# Fitting a nanobody to a helix and strand of dihydroorotate dehydrogenase

The surface covered in this tutorial is a helix and a neighbouring beta strand on dihydroorotate dehydrogenase from Bacillaceae, where acidic side chains lie among nonpolar and aromatic ones. The binder is a 120-residue nanobody, with loops CDR1, CDR2 and CDR3 on a supporting framework.

The target, possibly a single domain of the protein: MSSLMIVGADRLGGILDKLSSVGFDDVYHVNGRKGKMVNMEIPEKVSCILVLTDYVNHNLSTVIKKRAKSQSIPIYFAKRSWCSIYTVLKGVSA

The starting nanobody: DVQLVESGGGLVQPGGSLRLSCAASGDLSGVLSMGWYRQAPGKQRELVATISSGGKLNYADSVKGRFTISRDNAKNTVYLQMNSLRPEDTAVYYCNALKRMTPIRYRHYWGQGTLVTVSS

Predicted structure:
Amino acid sequence: MSSLMIVGADRLGGILDKLSSVGFDDVYHVNGRKGKMVNMEIPEKVSCILVLTDYVNHNLSTVIKKRAKSQSIPIYFAKRSWCSIYTVLKGVSA
Amino acid sequence: DVQLVESGGGLVQPGGSLRLSCAASGDLSGVLSMGWYRQAPGKQRELVATISSGGKLNYADSVKGRFTISRDNAKNTVYLQMNSLRPEDTAVYYCNALKRMTPIRYRHYWGQGTLVTVSS
């Protein structure tokens, strides 16, 4: 089972419901709070990372990029909208 | 840890009605919403309707005014009343539950699906 990790925004709202339509049934969501994310390790089940660019500062973006690269985890970037997220994630889990 | 069992699918003529049921069991603590998705042959699975634990309803535009989602909390059962059915509503309908597993982890659970065929 592969899991998506979404970084950024306080709430995902209806995006959580829609992620199953692109094949992600197991989702980790962390907001852009600087202190927690800087120290947090990426869960081992995570196979794909999505960063919501309009909700993440430069320091956090830099940290998550480095961690994704060191663990060979694909990382993607989108705005917090279903249209943007779908465009980036369609076909990724398939 | 969540089991979902759908029923009520079948063959119906255009303009007809069906009522789908989804019985939920297992560890339902943390369930944020339940709902219905459908998948027609060769197409992506799409959201049809959801009902949140707080009672908020959401419908796909294609079914608004024709489908109604409801819930019986005493029976842990979610229903989809489908009226004015059209051939394009033909699909396998899946019950889904979105559950918060931890403060940062969410999981979708799925039923086995029930086939709805709308044909003359």

Every structure and binding verdict here comes from computation, not from experiment. Residues are numbered sequentially along each chain, not by an antibody scheme. Each round makes one mutation in the running best nanobody, initially the starting design, and compares the two.

## CDR3 along the strand, and nearby CDR1

Problem: How does mutating Tyr106 to Asn in CDR3 affect the thermodynamic favourability of binding?

Solution: It is predicted to go down. Like tyrosine, asparagine touches target Leu16 and keeps a backbone hydrogen bond with target Val27, but it probably buries less nonpolar surface. Elsewhere, target Asp17 loses its hydrogen bond to binder Ser33 and meets binder Leu47. Tyrosine stays.

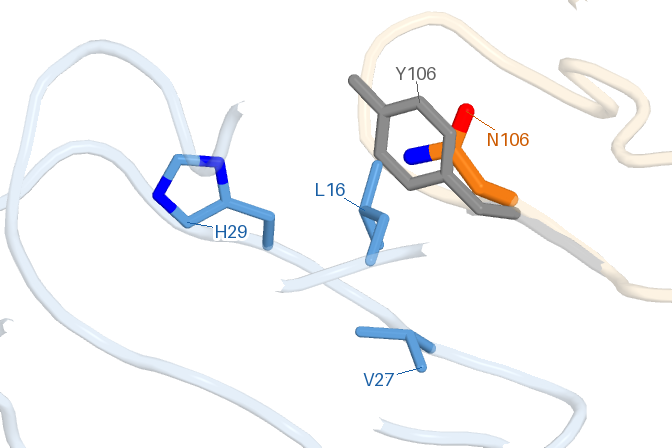
Tyr106 to Asn, with the old side chain in gray, the new one in orange, and target Leu16, Val27 and His29 in blue. Each close-up shows one of several predicted models, with close polar atoms joined by dashes; the text follows the consensus of the predictions, so the two can differ.

Problem: Say whether Arg105 to Val in CDR3 raises binding.

Solution: It doesn't; predicted binding falls sharply. Arginine forms a salt bridge with target Asp26 and rests on target Tyr28, though it lies near the target's positive Lys45. Valine touches only Tyr28, and neighbouring contacts shift, with binder Ile104 leaving that ring. A short, beta-branched side chain may fit poorly here, and arginine is kept.

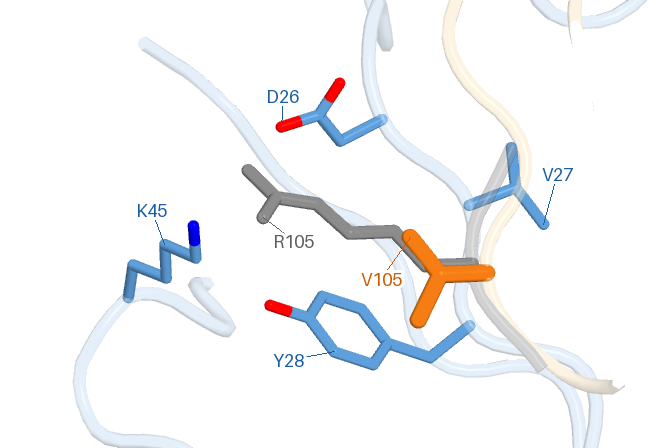
Arg105 to Val beside target Asp26, Val27, Tyr28 and Lys45.

Problem: Is binding impaired by Gly30 to Asn in CDR1?

Solution: No, it is preserved in the model. Neither residue makes lasting contact with the target. Binder Tyr37 gains a hydrogen bond to target Ser20 without evident benefit. As with every tie, the running best is unchanged.

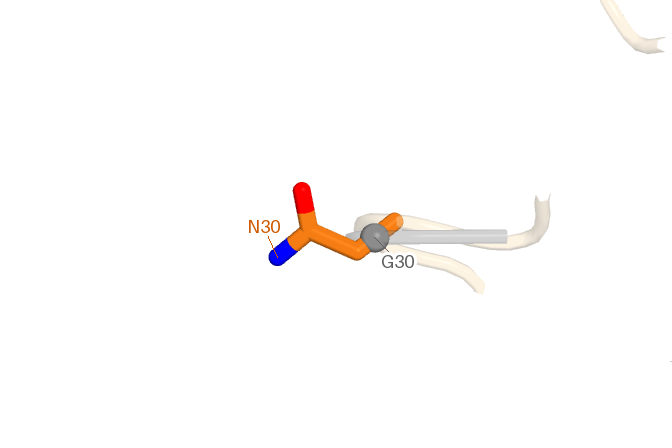
Gly30 to Asn, with no target residue near enough to draw.

Problem: Does Arg105 to Leu strengthen binding to the target?

Solution: No, predicted binding stays about the same. The salt bridge disappears, as does the like-charge pairing with target Lys45, while leucine lies against both target Asp26 and Tyr28. Set beside valine, this suggests that reaching across both residues matters more than carrying a charge.

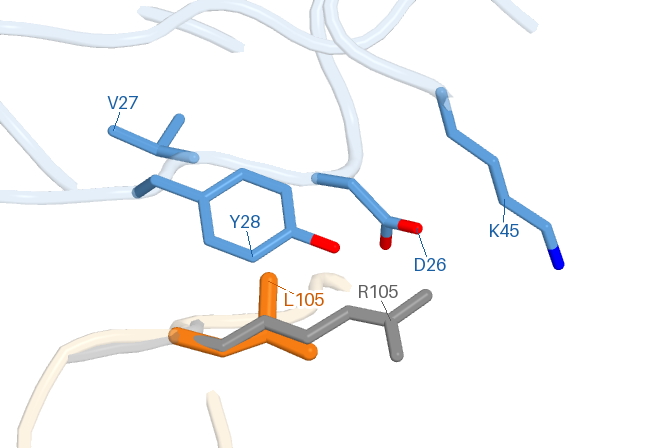
Arg105 to Leu beside target Asp26, Val27, Tyr28 and Lys45.

Problem: Does binding survive Ser33 to Tyr in CDR1 intact?

Solution: Yes, it is computed to be intact. Tyrosine keeps serine's hydrogen bond to target Asp17 and also presses against that residue, while binder His108 loses touch with it. The gain and loss may cancel.

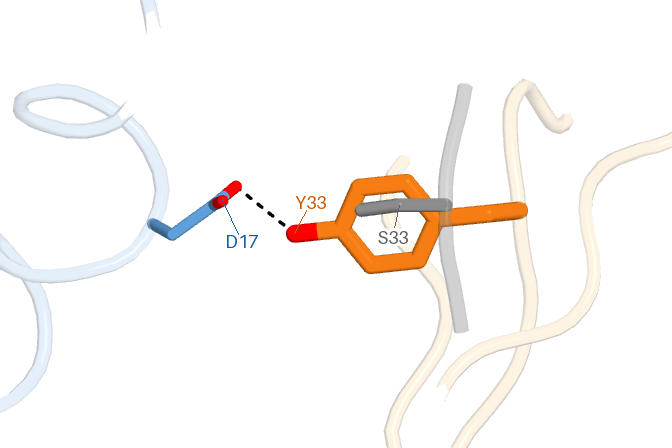
Ser33 to Tyr next to target Asp17.

Problem: What does Tyr106 to Gly do to the favourability of binding?

Solution: Predicted favourability drops steeply, and the mutation is discarded. No reliable bound arrangement emerges, so contacts cannot be compared. Glycine removes the ring that covers target Leu16 and may also loosen the backbone that pairs with target Val27.

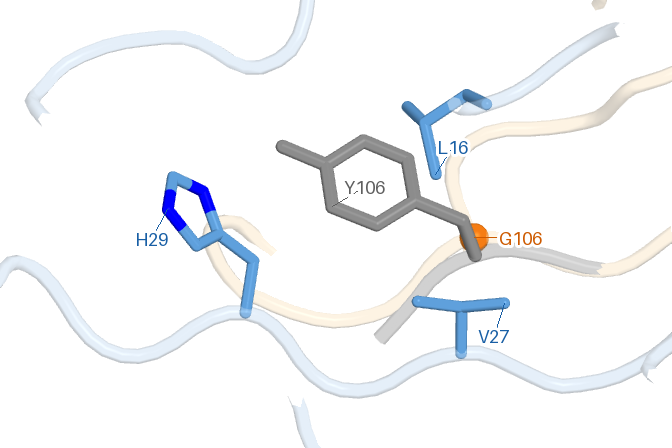
Tyr106 to Gly, shown with target Leu16, Val27 and His29.

## The base of CDR3 and its strand-facing stretch

Problem: Say whether Leu98 to Asn in CDR3 raises binding.

Solution: It doesn't; it lowers modelled binding. Leucine sits against target Leu16, whereas asparagine hydrogen bonds to target Asp17 instead. Binder Tyr37 and Tyr106 gain contacts too, but these apparently cannot replace the nonpolar packing. Leucine remains.

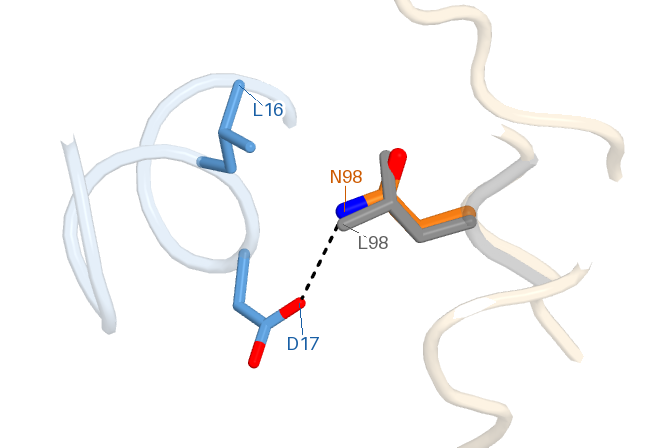
Leu98 to Asn near target Leu16 and Asp17.

Problem: Is binding impaired by His108 to Arg in CDR3?

Solution: Not at all; it is predicted to be enhanced, and Arg108 joins the running best. Both residues hydrogen bond to the target backbone at Leu16 and Asp25. Where histidine only touches target Asp17 and Ser20, arginine makes a salt bridge and a hydrogen bond, respectively. These may help offset the hydrogen bonds lost from binder Ser33 to target Asp17 and from binder Gln44 to target Tyr86.

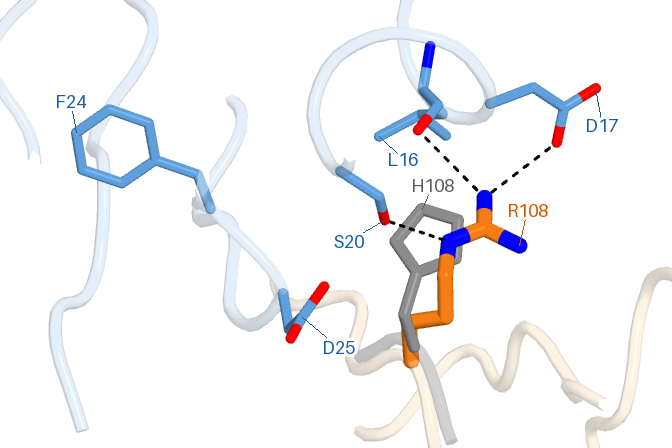
His108 to Arg among target Leu16, Asp17, Ser20 and Asp25.

Problem: Does Tyr106 to Phe strengthen binding?

Solution: No, computed binding is much the same. Phenylalanine retains the contact with target Leu16 and the backbone bond to target Val27, and also touches target His29. Given the asparagine and glycine results, the ring seems valuable and its hydroxyl dispensable.

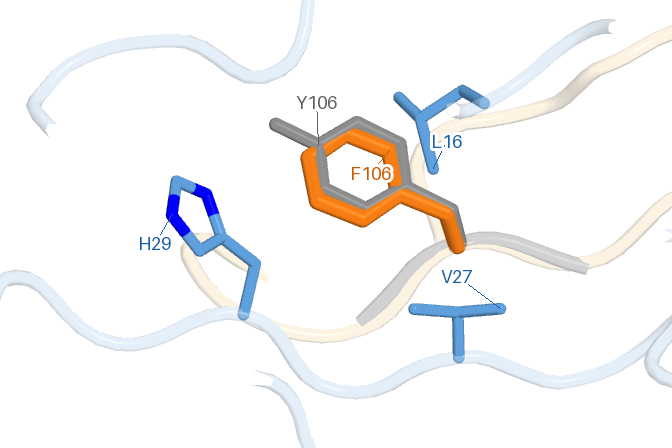
Tyr106 to Phe beside target Leu16, Val27 and His29.

Problem: Does binding survive Arg107 to Ser in CDR3 intact?

Solution: No, it is predicted to weaken, so serine is not adopted. Arginine's contact with target Met1 gives way to a hydrogen bond with target Asp26. An exposed hydrogen bond competes with water, and this one may be worth less than the packing a longer carbon chain offers.

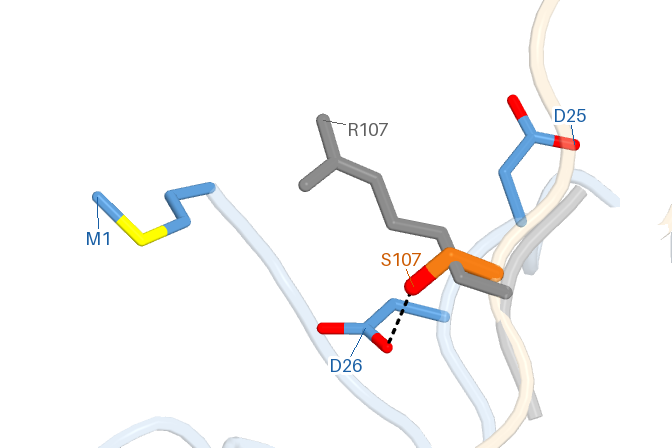
Arg107 to Ser with target Met1, Asp25 and Asp26.

Problem: How is the favourability of binding affected by Ile104 to Ala in CDR3?

Solution: It goes down in the model, and isoleucine stays. In the running best, isoleucine nestles against target Tyr28 and Met40. Alanine keeps only the backbone hydrogen bond with target His29, which suggests that nonpolar bulk adds something to strand pairing.

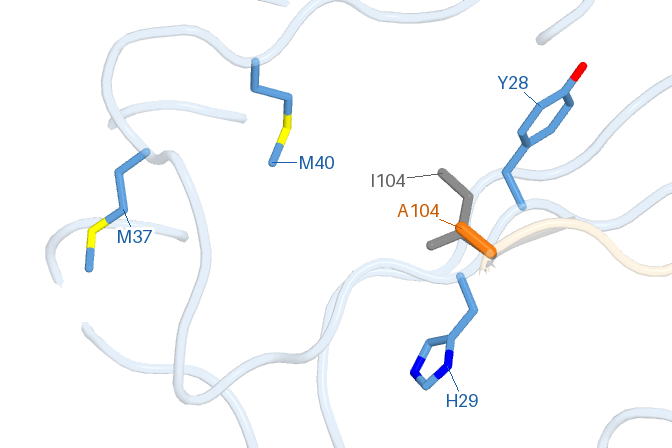
Ile104 to Ala near target Tyr28, His29, Met37 and Met40.

Problem: Say whether Arg108 to Ser raises binding.

Solution: It doesn't; predicted binding is flat. Serine loses the salt bridge to target Asp17 and the bond to the backbone of target Leu16, but still holds target Ser20 and Asp25. Binder Ser33 regains its bond to Asp17 and binder Tyr37 meets target Ser21, perhaps compensating.

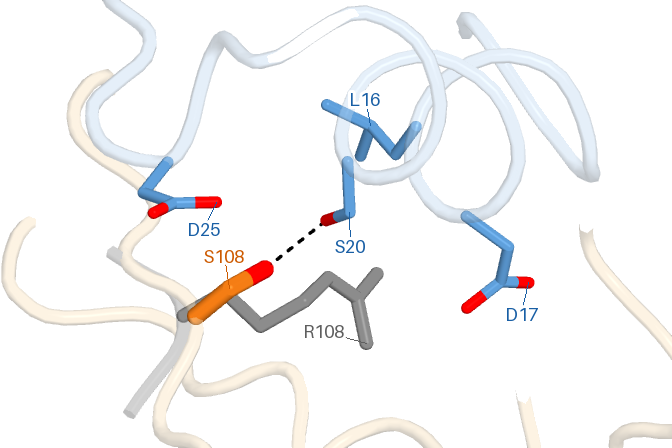
Arg108 to Ser among target Leu16, Asp17, Ser20 and Asp25.

Problem: Is binding impaired by Ile104 to Ser?

Solution: Yes, the prediction is weaker binding, and the mutation is dropped. The backbone bond to target His29 persists, but the packing against target Tyr28 and Met40 is gone. Serine, like alanine, is probably too small.

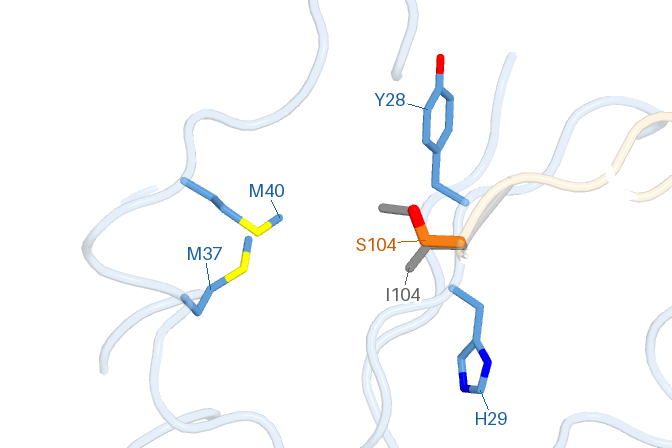
Ile104 to Ser near target Tyr28, His29, Met37 and Met40.

## Around the target helix

Problem: Does Arg108 to Trp strengthen binding?

Solution: No, modelled binding stays about level, so arginine remains. Tryptophan keeps the bonds to the target backbone and spreads over target Leu19, Ser20 and Phe24 through Val27. The salt bridge and arginine's bond to Ser20 go, and binder Trp110 loses its hydrogen bond to target Asp25. Broader packing and new hydrogen bonds from binder Ser33 and Tyr37 appear to balance those losses.

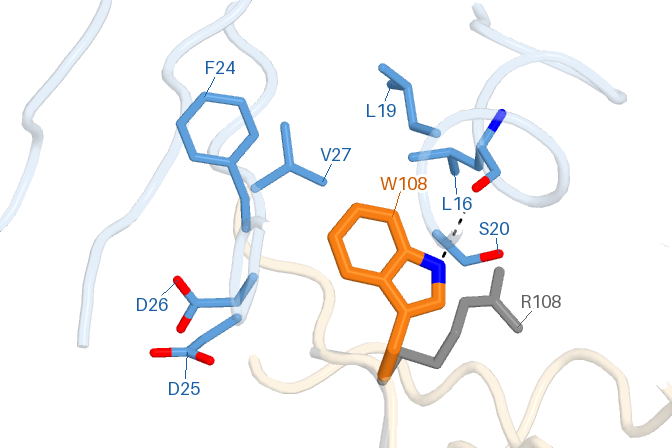
Arg108 to Trp with target Leu16, Leu19, Ser20 and Phe24 through Val27.

Problem: Does binding survive Thr50 to His in CDR2 intact?

Solution: Yes, and it is predicted to improve, so His50 is carried forward with Arg108. Old and new side chains both merely graze target Asp17, and binder Arg108 loses its bond to the backbone of target Leu16. These contacts do not explain the gain.

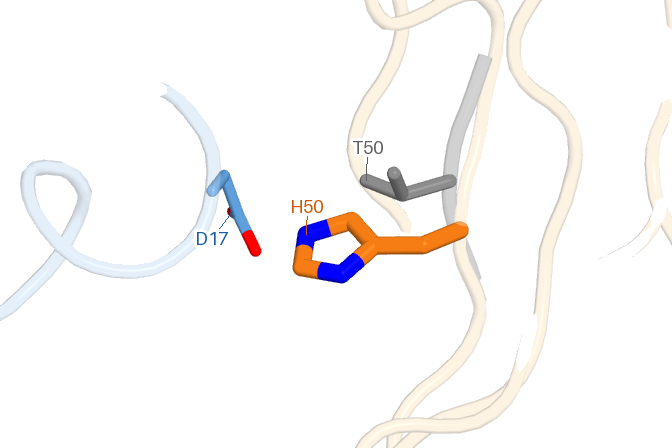
Thr50 to His near target Asp17.

Problem: How does Arg108 to Gln affect the favourability of binding?

Solution: Computed favourability falls a long way, and arginine stays. Glutamine gives up the salt bridge to target Asp17 and the hydrogen bond to target Ser20, while binder Trp110 stops packing against target Asp25. New bonds from glutamine to the backbone of target Leu16 and from binder His50 to Asp17 do not rescue it. Since serine and tryptophan are tolerated, lost charge alone is an unlikely cause. Glutamine may suffer from having neither the Ser20 bond nor broad packing, though those earlier rounds lack His50.

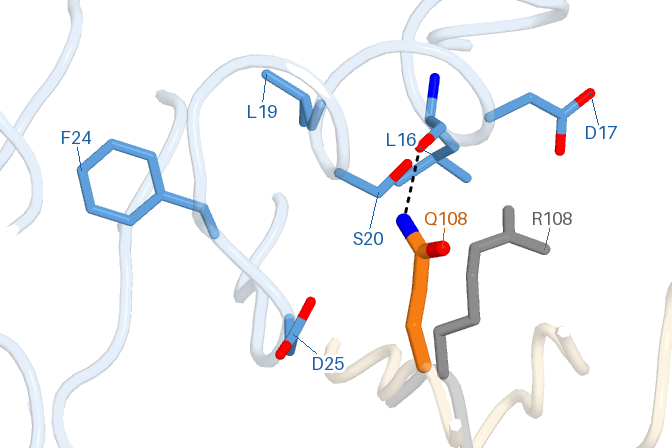
Arg108 to Gln among target Leu16, Asp17, Ser20 and Asp25.

## Along the CDR3 loop

Problem: Say whether Arg107 to Leu raises binding.

Solution: It does in the prediction, and Leu107 enters the running best. Arginine leans on target Met1, whereas leucine settles against target Asp26 on the strand. Together with the serine result, this suggests that nonpolar packing suits the position better than a hydrogen bond, even beside an acidic residue.

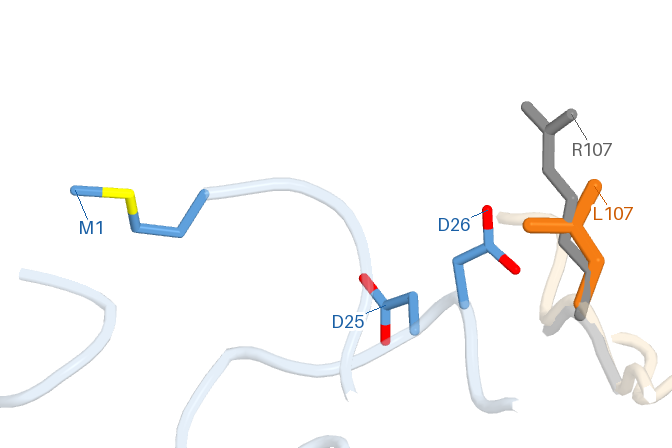
Arg107 to Leu with target Met1, Asp25 and Asp26.

Problem: Is binding impaired by Arg100 to Gln in CDR3?

Solution: No, it is expected to be preserved. Neither side chain engages the target consistently, which probably explains why removing the charge matters so little.

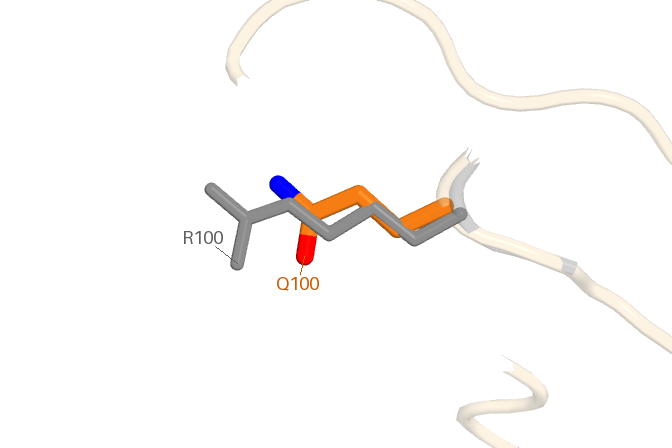
Arg100 to Gln, with no target residue close enough to show.

Problem: Does Ile104 to Phe strengthen binding?

Solution: No, predicted binding is about the same. Phenylalanine keeps the backbone bond with target His29 but lacks isoleucine's contact with target Tyr28. Size or nonpolar character may matter more than that particular contact, although the contacts do not show why phenylalanine holds level where alanine and serine fall.

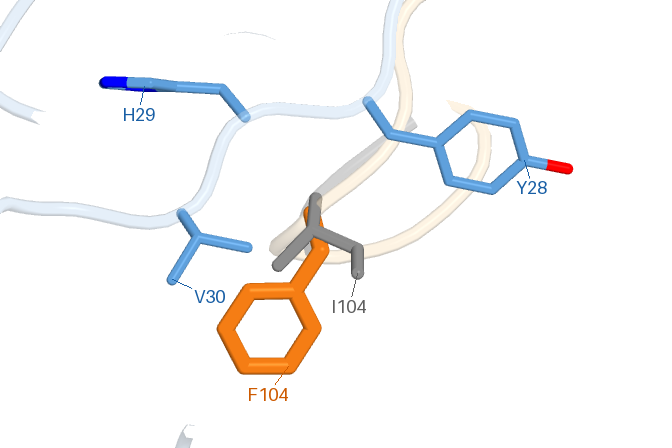
Ile104 to Phe near target Tyr28, His29 and Val30.

## The whole interface

The overall best design combines Thr50 to His, Arg107 to Leu and His108 to Arg. It is predicted to bind far better than the starting nanobody, and its interface is modelled with confidence.

Its sequence: DVQLVESGGGLVQPGGSLRLSCAASGDLSGVLSMGWYRQAPGKQRELVAHISSGGKLNYADSVKGRFTISRDNAKNTVYLQMNSLRPEDTAVYYCNALKRMTPIRYLRYWGQGTLVTVSS

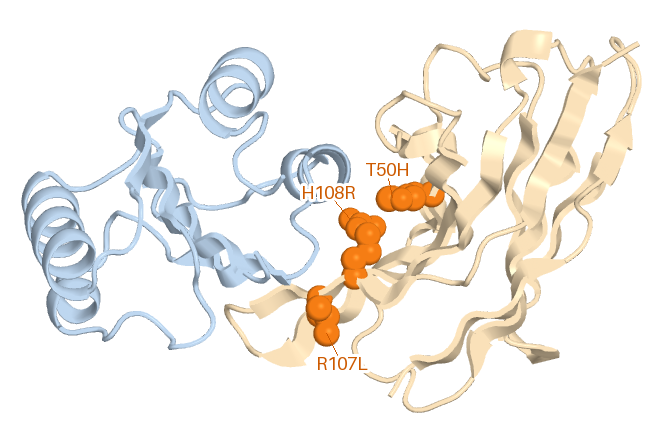
The final complex, with the target in pale blue, the binder in pale orange and the side chains that differ from the start as orange spheres.

The predictions favour a binder whose CDR3 pairs backbone to backbone with the target, joining binder positions 104, 106 and 108 to target His29, Val27 and Asp25. Along this stretch of the binder, they prefer a bulky nonpolar residue at 104, the reach of arginine or leucine at 105, an aromatic ring at 106 and leucine at 107.

At the helix, they favour binder Leu98 over asparagine near target Leu16, and binder Arg108 reaching target Asp17 and Ser20, although serine and tryptophan do as well at 108 when binder position 50 is threonine. Histidine is preferred at 50 and hydrogen bonds to target Asp17 in the final model. From the binder's framework, Tyr37 and Arg45 contact the helix, and Trp110 spans target Ser20 and Asp25.

The choices predicted to weaken binding are small side chains at binder positions 104 to 107, asparagine at 98, and glutamine at 108. Above all, the predictions discourage giving up side-chain packing along the strand, even when the backbone bonds survive or a new hydrogen bond appears.